Designing a nanobody against a DUF3793 protein

The target is a DUF3793 domain-containing protein from Eubacteriales, possibly just one domain of it: MMECFCKSDTEEFMGWFVQLIAPVLTGAKPAEILSFPNNEKHKARLASIKTCIKLNSKLSFNEFSYCTKCTKLLIYNPNILDETLRDKRNIRFLIEQGYPREYSMDAFIKELMFKMQNGIIPDEIGVFLGYPLKDVMGFIGHASLKLTKVNGWRVYGDPRISDKKYNDFMEAKESIKKMLVHNSPNNILAVV

The starting binder is a nanobody, numbered sequentially rather than by an antibody scheme: QVQLVESGGGLVQAGGSLRLSCAASGRTLSNSQYGWFRQAPGKEREFVAAIIWSGGLTYYADSVKGRFTISRDNAKNTVYLQMNSLKPEDTAVYYCAARIFASVFSPDGDVYDYWGQGTQVTVSS

The two are predicted to dock like this:
Amino acid sequence: MMECFCKSDTEEFMGWFVQLIAPVLTGAKPAEILSFPNNEKHKARLASIKTCIKLNSKLSFNEFSYCTKCTKLLIYNPNILDETLRDKRNIRFLIEQGYPREYSMDAFIKELMFKMQNGIIPDEIGVFLGYPLKDVMGFIGHASLKLTKVNGWRVYGDPRISDKKYNDFMEAKESIKKMLVHNSPNNILAVV
Amino acid sequence: QVQLVESGGGLVQAGGSLRLSCAASGRTLSNSQYGWFRQAPGKEREFVAAIIWSGGLTYYADSVKGRFTISRDNAKNTVYLQMNSLKPEDTAVYYCAARIFASVFSPDGDVYDYWGQGTQVTVSS
């Protein structure tokens, strides 16, 4: 079916999108992964998103697809993701999960993408997405951490660090929502 | 990696209300997406509503806008569908569905990775 795209539909879609990735845009989160169905409407939307991200000097992306239903888009701030992955505890944990012994952000991203083949979600993905290491380790069964709550992700042990992350993500989303009152979504994606 | 259990279905007269619940367990990310779908006998499954877990972004099918509300309760890890002003054409099995990575747009059921068993809703005239 040929999809008909009108101006208001496109702007509404992009408004929804920038709110969804707001924590990455503002630097509160190192990365986000999204899925796009493989059809003409979403191919056009994905192309528009990639064009806007290319204009943003703080953002990068990798596009990958290992199944026929969806294309995955990894959107990240390279500086913040690099800082996140270089943390000594995170590197040690990721090496234990089979990541290369010699750190390189690109090599670690490539390994993550390789592990996601056929729609597999690696247990350690939360490290790349900026969740506290304790919550990632608790989810996979390391240590004697107990589930404390579910608040966007499964939180283990002392919730204070996790609550701060949650609040940071929500503040980022609220900040972008406020910007949308006076700014186009495409401009926000390209320059924030 | 996600298990979904629906409840709250039943028989109700036209004009009435029901609240469906979907208890979720397993992996959740801040942008995980949860949806409600329904399927009437002999018809294709259709999208009803969706919510992104964090931030509460929602989307509704045109046929239910203004009558149905999707919501979430973080403490209970539960997604709700409040259905008001019910009509006989709302009669269907209602399914909860989830995907770990949000689809920016899609009401397409084929992109949801996890599904509940369904709960029957019957609206009598």

Every structure and binding effect described here is a computed prediction, not a measurement.

1. Problem. The binder's L29, in CDR1, rests against target L129 and Y131. Is L29F a good idea or a bad idea for predicted binding? Solution. A bad idea: predicted binding drops sharply, and the variant has no reliable placement on the target. Phenylalanine keeps the hydrophobic character, so its larger, rigid ring probably fits this spot poorly.

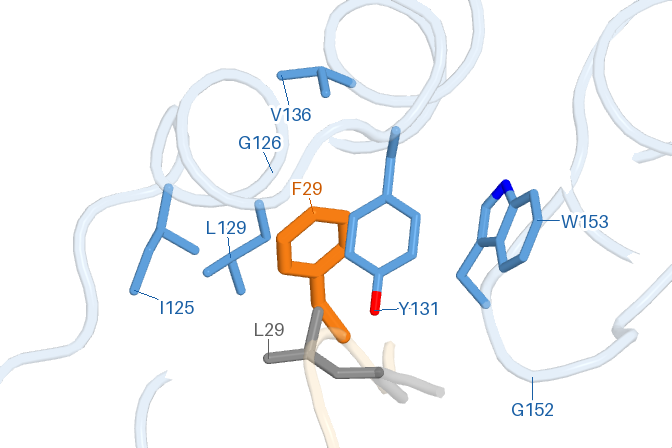
L29F laid onto the earlier pose near target L129 and Y131, with the old side chain gray, the new one orange and target residues blue. Throughout, dashed lines are the polar contacts of just the one model drawn; the description keeps to bonds found in a majority of the models.

2. Problem. The binder's G55, in CDR2, only grazes target M170 and K173. Does G55V compromise predicted binding? Solution. No, it strengthens it. Valine packs against target Q19, L20 and K173, probably covering surface that glycine leaves bare. Elsewhere, binder T28 and D110 pick up target W153 and K69, while binder W53 loses target G152. This becomes the best design so far.

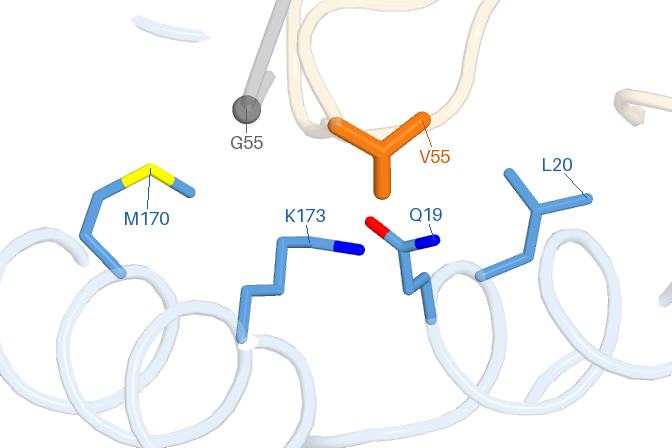
G55V with target Q19, L20, M170 and K173.

3. Problem. The binder's F101, in CDR3, sits among target I33, L34, K72, M116, I121 and I125. Might F101Y be expected to bind more poorly? Solution. Yes, much poorer binding is expected, with no dependable bound structure. The added hydroxyl probably crowds this largely hydrophobic pocket or is buried without a partner.

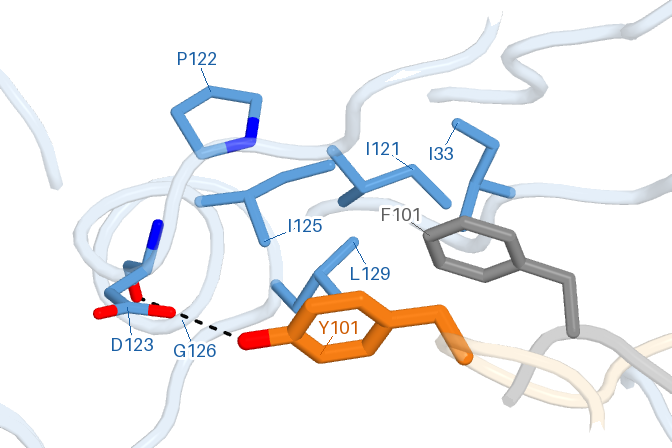
F101Y with target I33, I121, I125 and L129.

4. Problem. L29Q puts an amide where the binder's leucine meets target L129 and Y131. Does it retain less predicted affinity than the best design so far? Solution. Yes, far less, and its position on the target is uncertain. Glutamine is probably too polar for this patch. Together with L29F, this suggests that both shape and hydrophobicity matter here.

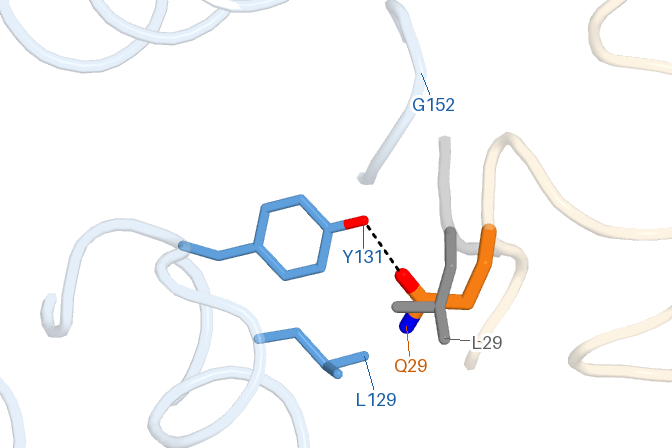
L29Q with target L129, Y131 and G152.

5. Problem. The binder's N31, in CDR1, packs on target L20 and hydrogen-bonds to its backbone and to target E32 and K173. Binder Y114, in CDR3, just brushes target I121. Claim: N31F with Y114W is predicted to bind better. Agree or disagree? Solution. Disagree; it is predicted to bind far worse, and no convincing complex emerges. Phenylalanine cannot make asparagine's side-chain hydrogen bonds, a plausible cause, though Y114W may contribute.

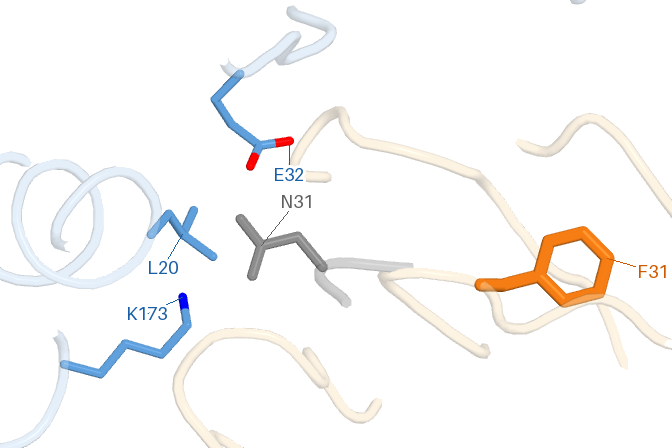
N31F laid onto the earlier pose, with target L20, E32 and K173.

6. Problem. G26A adds a methyl group where the binder's CDR1 skims target F139 and R154, and N31L replaces the amide bonded to target L20, E32 and K173. Is the pair a good or bad idea? Solution. A bad one: predicted binding falls steeply, with no trustworthy arrangement. Leucine is near asparagine in size but nonpolar, which again suggests lost hydrogen bonds. This design cannot separate the two changes.

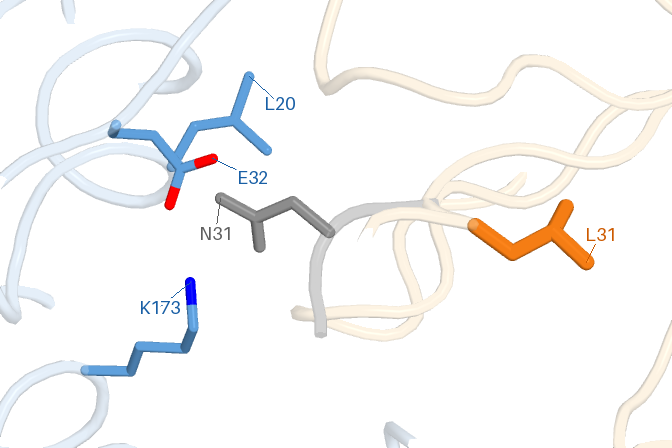
N31L laid onto the earlier pose, with target L20, E32 and K173.

7. Problem. The binder's R27, in CDR1, forms a salt bridge with target D123, hydrogen-bonds to the backbone of target P122 and D123, and packs against target I121 and F139. Does R27I compromise predicted binding? Solution. Yes, severely; the binder no longer docks with any certainty. Isoleucine offers hydrophobic surface, but probably cannot make up for arginine's reach, charge and hydrogen bonds.

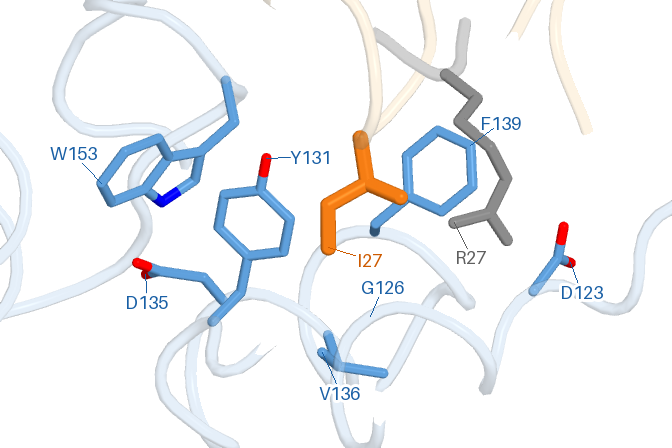
R27I with target D123, Y131 and F139.

8. Problem. N31V alone swaps the binder's link to target L20, E32 and K173 for a small branched side chain. Might it be expected to bind more poorly? Solution. Yes, far more poorly, and the modelled complex is unreliable. Since even a small hydrophobic residue fares badly, missing polar bonds are a likelier explanation than bulk alone.

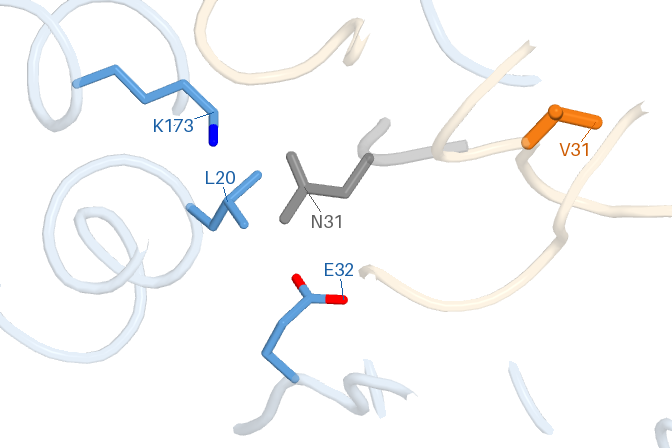
N31V laid onto the earlier pose, with target L20, E32 and K173.

9. Problem. R27E reverses the binder's charge opposite target D123. V104I enlarges a CDR3 residue that touches target F13, W16 and H42. Does the pair retain less predicted affinity? Solution. Yes, much less, with no settled binding mode. Glutamate would be expected to repel target D123, making it the likelier cause, but the effect of V104I is not isolated.

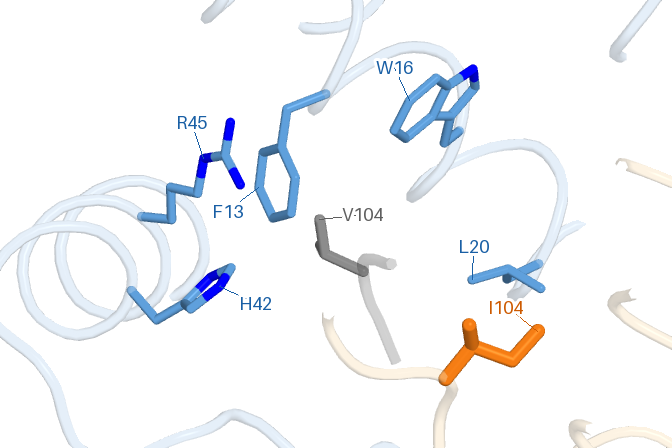
V104I laid onto the earlier pose, with target F13, W16, L20 and H42.

10. Problem. N31L now comes alone, replacing the binder asparagine that bonds to target L20, E32 and K173. Claim: it is predicted to beat the best design so far. Agree or disagree? Solution. Disagree; predicted binding is far worse, and the docking is again doubtful. N31L is therefore enough to explain design 6, leaving G26A's own effect unknown. The charged target partners probably need a polar neighbor.

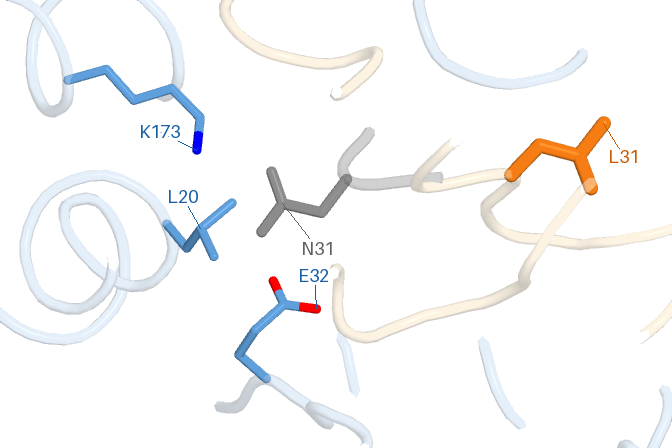
N31L as a single change, laid onto the earlier pose with target L20, E32 and K173.

11. Problem. R27K keeps the binder's positive charge by target D123. S103Y enlarges a CDR3 serine that touches target S35 and hydrogen-bonds to its backbone. Good idea or bad? Solution. Bad: predicted binding drops heavily, without a credible bound structure. Lysine may not reproduce arginine's spread of hydrogen bonds, and tyrosine may not fit beside the target strand. Either or both could be responsible.

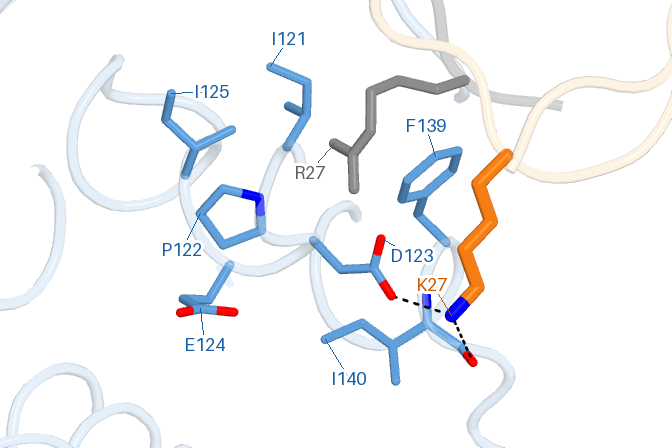
R27K with target I121, P122, D123 and F139.

12. Problem. R27P puts proline in place of the binder arginine that engages target I121, P122, D123 and F139. Does it compromise predicted binding? Solution. Yes, greatly, and the binder's placement is unresolved. Like isoleucine, proline cannot form the salt bridge or side-chain hydrogen bonds, and it may also distort CDR1.

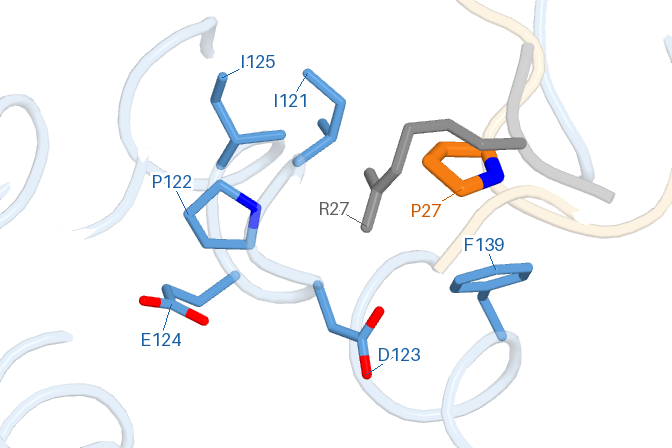
R27P with target I121, P122, D123 and F139.

13. Problem. L57M alters a binder CDR2 residue lying on target W16, and S103L removes the binder hydroxyl bonded to the backbone of target S35. Might the pair be expected to bind more poorly? Solution. Yes, much more poorly, with no reliable complex. Both designs that enlarge binder S103 fare badly, hinting that a small polar residue suits it, but each carries a second change that could be the cause.

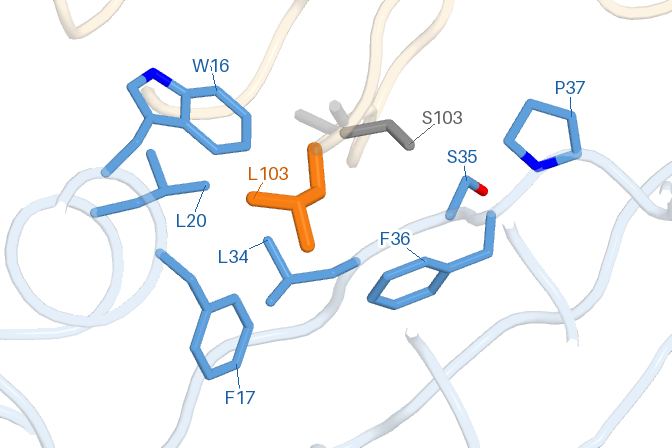
S103L with target L34, S35, F36 and P37.

14. Problem. The binder's D110, in CDR3, touches target K69 and forms a salt bridge with it. Does D110K retain less predicted affinity? Solution. Yes, far less, and no well-defined docking remains. An attractive pair becomes two neighboring lysines, so repulsion is the likely reason.

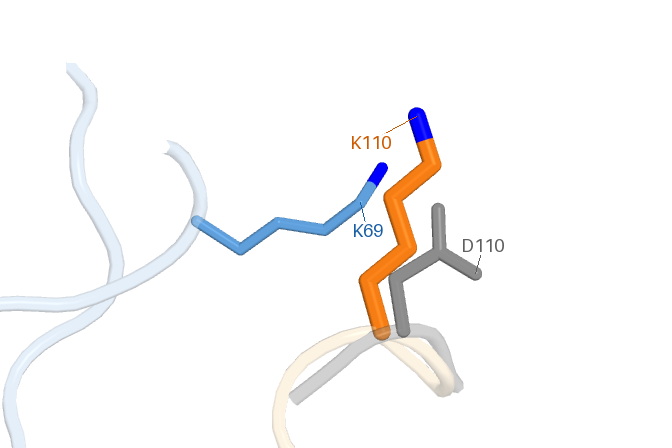
D110K laid onto the earlier pose, with target K69.

15. Problem. L29E brings a charge to the binder's contact with target L129 and Y131. F101V shrinks the binder residue in the pocket around target I33, I121 and I125. Claim: predicted binding improves. Agree or disagree? Solution. Disagree; it is far worse, and the computed arrangement cannot be trusted. Glutamate probably suits the hydrophobic patch poorly, and valine probably underfills the pocket. Their shares of the loss are unknown.

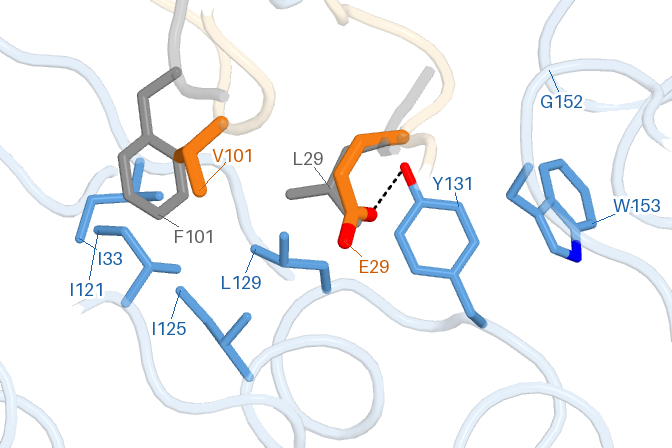
F101V and L29E with target I33, I121, I125, L129 and Y131.

16. Problem. The binder's S30, in CDR1, hydrogen-bonds to target Y131 and G152, while binder V104 touches target F13, W16 and H42. Is S30D with V104L a good or bad idea? Solution. A good idea: predicted affinity rises greatly. Binder D30 keeps those hydrogen bonds, gains a salt bridge with target K29 and packs against target Y131, G152, W153 and F169, despite the like charge of target E32 nearby. Binder L104 packs against target F13, W16, F17 and L20. Binder S54, V55 and F105 also gain contacts with target K173, W16 and F13, respectively. Charge pairing and fuller hydrophobic packing may both help, but neither change is isolated. Both carry forward in the new best design so far.

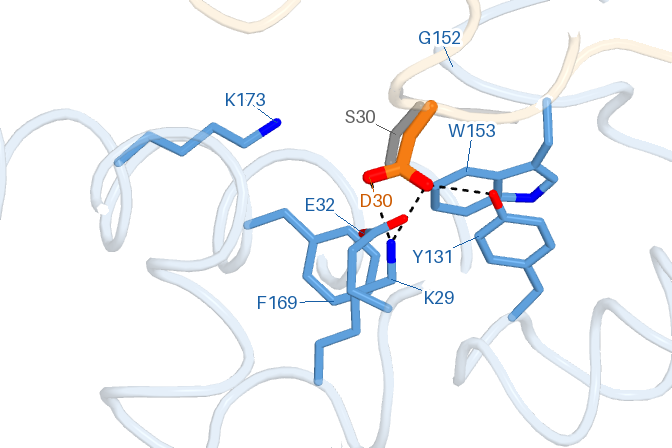
S30D with target K29, E32, Y131, G152, W153 and F169.

17. Problem. L29D with D30L swaps two binder neighbors: the leucine on target L129 and Y131, and the aspartate paired with target K29. Does this compromise predicted binding? Solution. Yes, badly, and the binder shifts on the target. Its D29 only grazes target Y131, G152 and W153, and its L30 makes no lasting contact. Binder N31 and S54 lose their hydrogen bonds to target K173, and binder V55 leaves target W16. The overall composition is unchanged, so each side chain probably now faces the wrong surroundings.

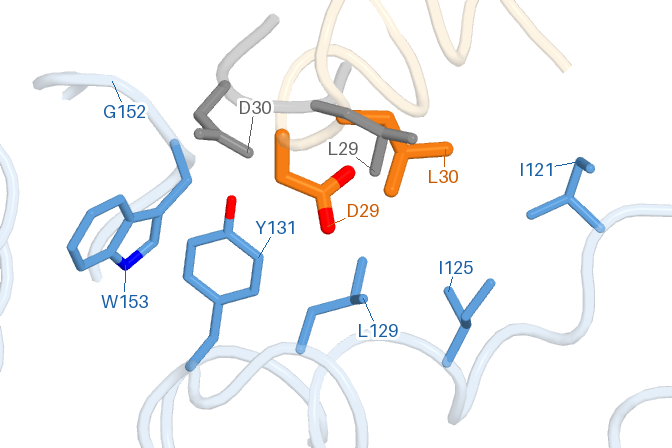
L29D and D30L, with the old binder laid onto the new pose near target L129, Y131, G152 and W153.

18. Problem. The binder's R99, in CDR3, makes only glancing contact with target S35. Might R99L be expected to bind more poorly? Solution. No; it is predicted to bind better, and the change is kept. Leucine itself only brushes target S35 and K72, so its contacts do not explain the gain. Elsewhere, binder D30 adds a salt bridge with target K173, and binder S106 meets target P37. Removing a positive charge near target K72 may help.

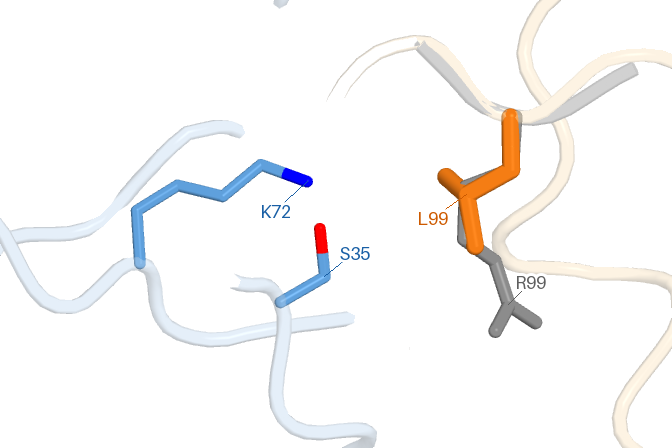
R99L with target S35 and K72.

The best design overall carries S30D, G55V, R99L and V104L. It is predicted to bind far better than the starting nanobody, and its interface is modelled with confidence: QVQLVESGGGLVQAGGSLRLSCAASGRTLDNSQYGWFRQAPGKEREFVAAIIWSVGLTYYADSVKGRFTISRDNAKNTVYLQMNSLKPEDTAVYYCAALIFASLFSPDGDVYDYWGQGTQVTVSS

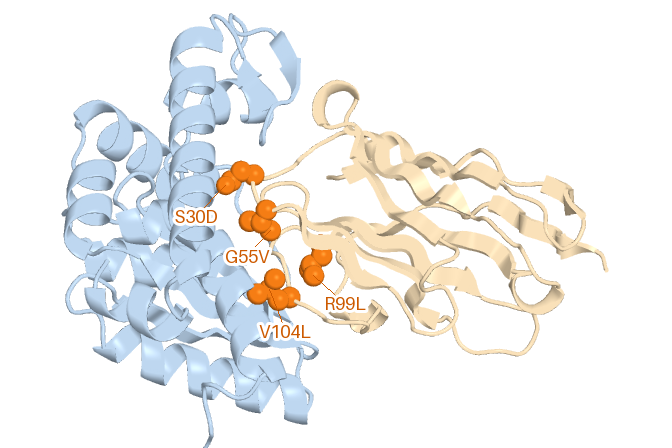
The final complex, with the target pale blue, the binder pale orange and the side chains that differ from the start shown as orange spheres.

For this target, the predictions favor a CDR1 with closely matched chemistry: arginine at binder position 27 for target D123, leucine at 29 against target L129 and Y131, and asparagine at 31 among target L20, E32 and K173. Aspartate at binder position 30 appears to suit target K29 and K173, although its gain comes jointly with V104L.

In the binder's other loops, they favor valine at 55 against target Q19, L20 and K173, and phenylalanine at 101 in the pocket lined by target I33, L34, M116, I121 and I125. Leucine does better than arginine at 99, and aspartate better than lysine at 110, beside target K69. With less direct evidence, they support serine at 103 by target S35 and leucine at 104 against target F13, W16, F17 and L20.

The predictions argue against aromatic or polar replacements at binder position 29, hydrophobic ones at 31, loss of the arginine at 27, a hydroxyl on the ring at 101 and a positive charge at 110. The gains come from designs that keep these anchors and adjust the positions around them.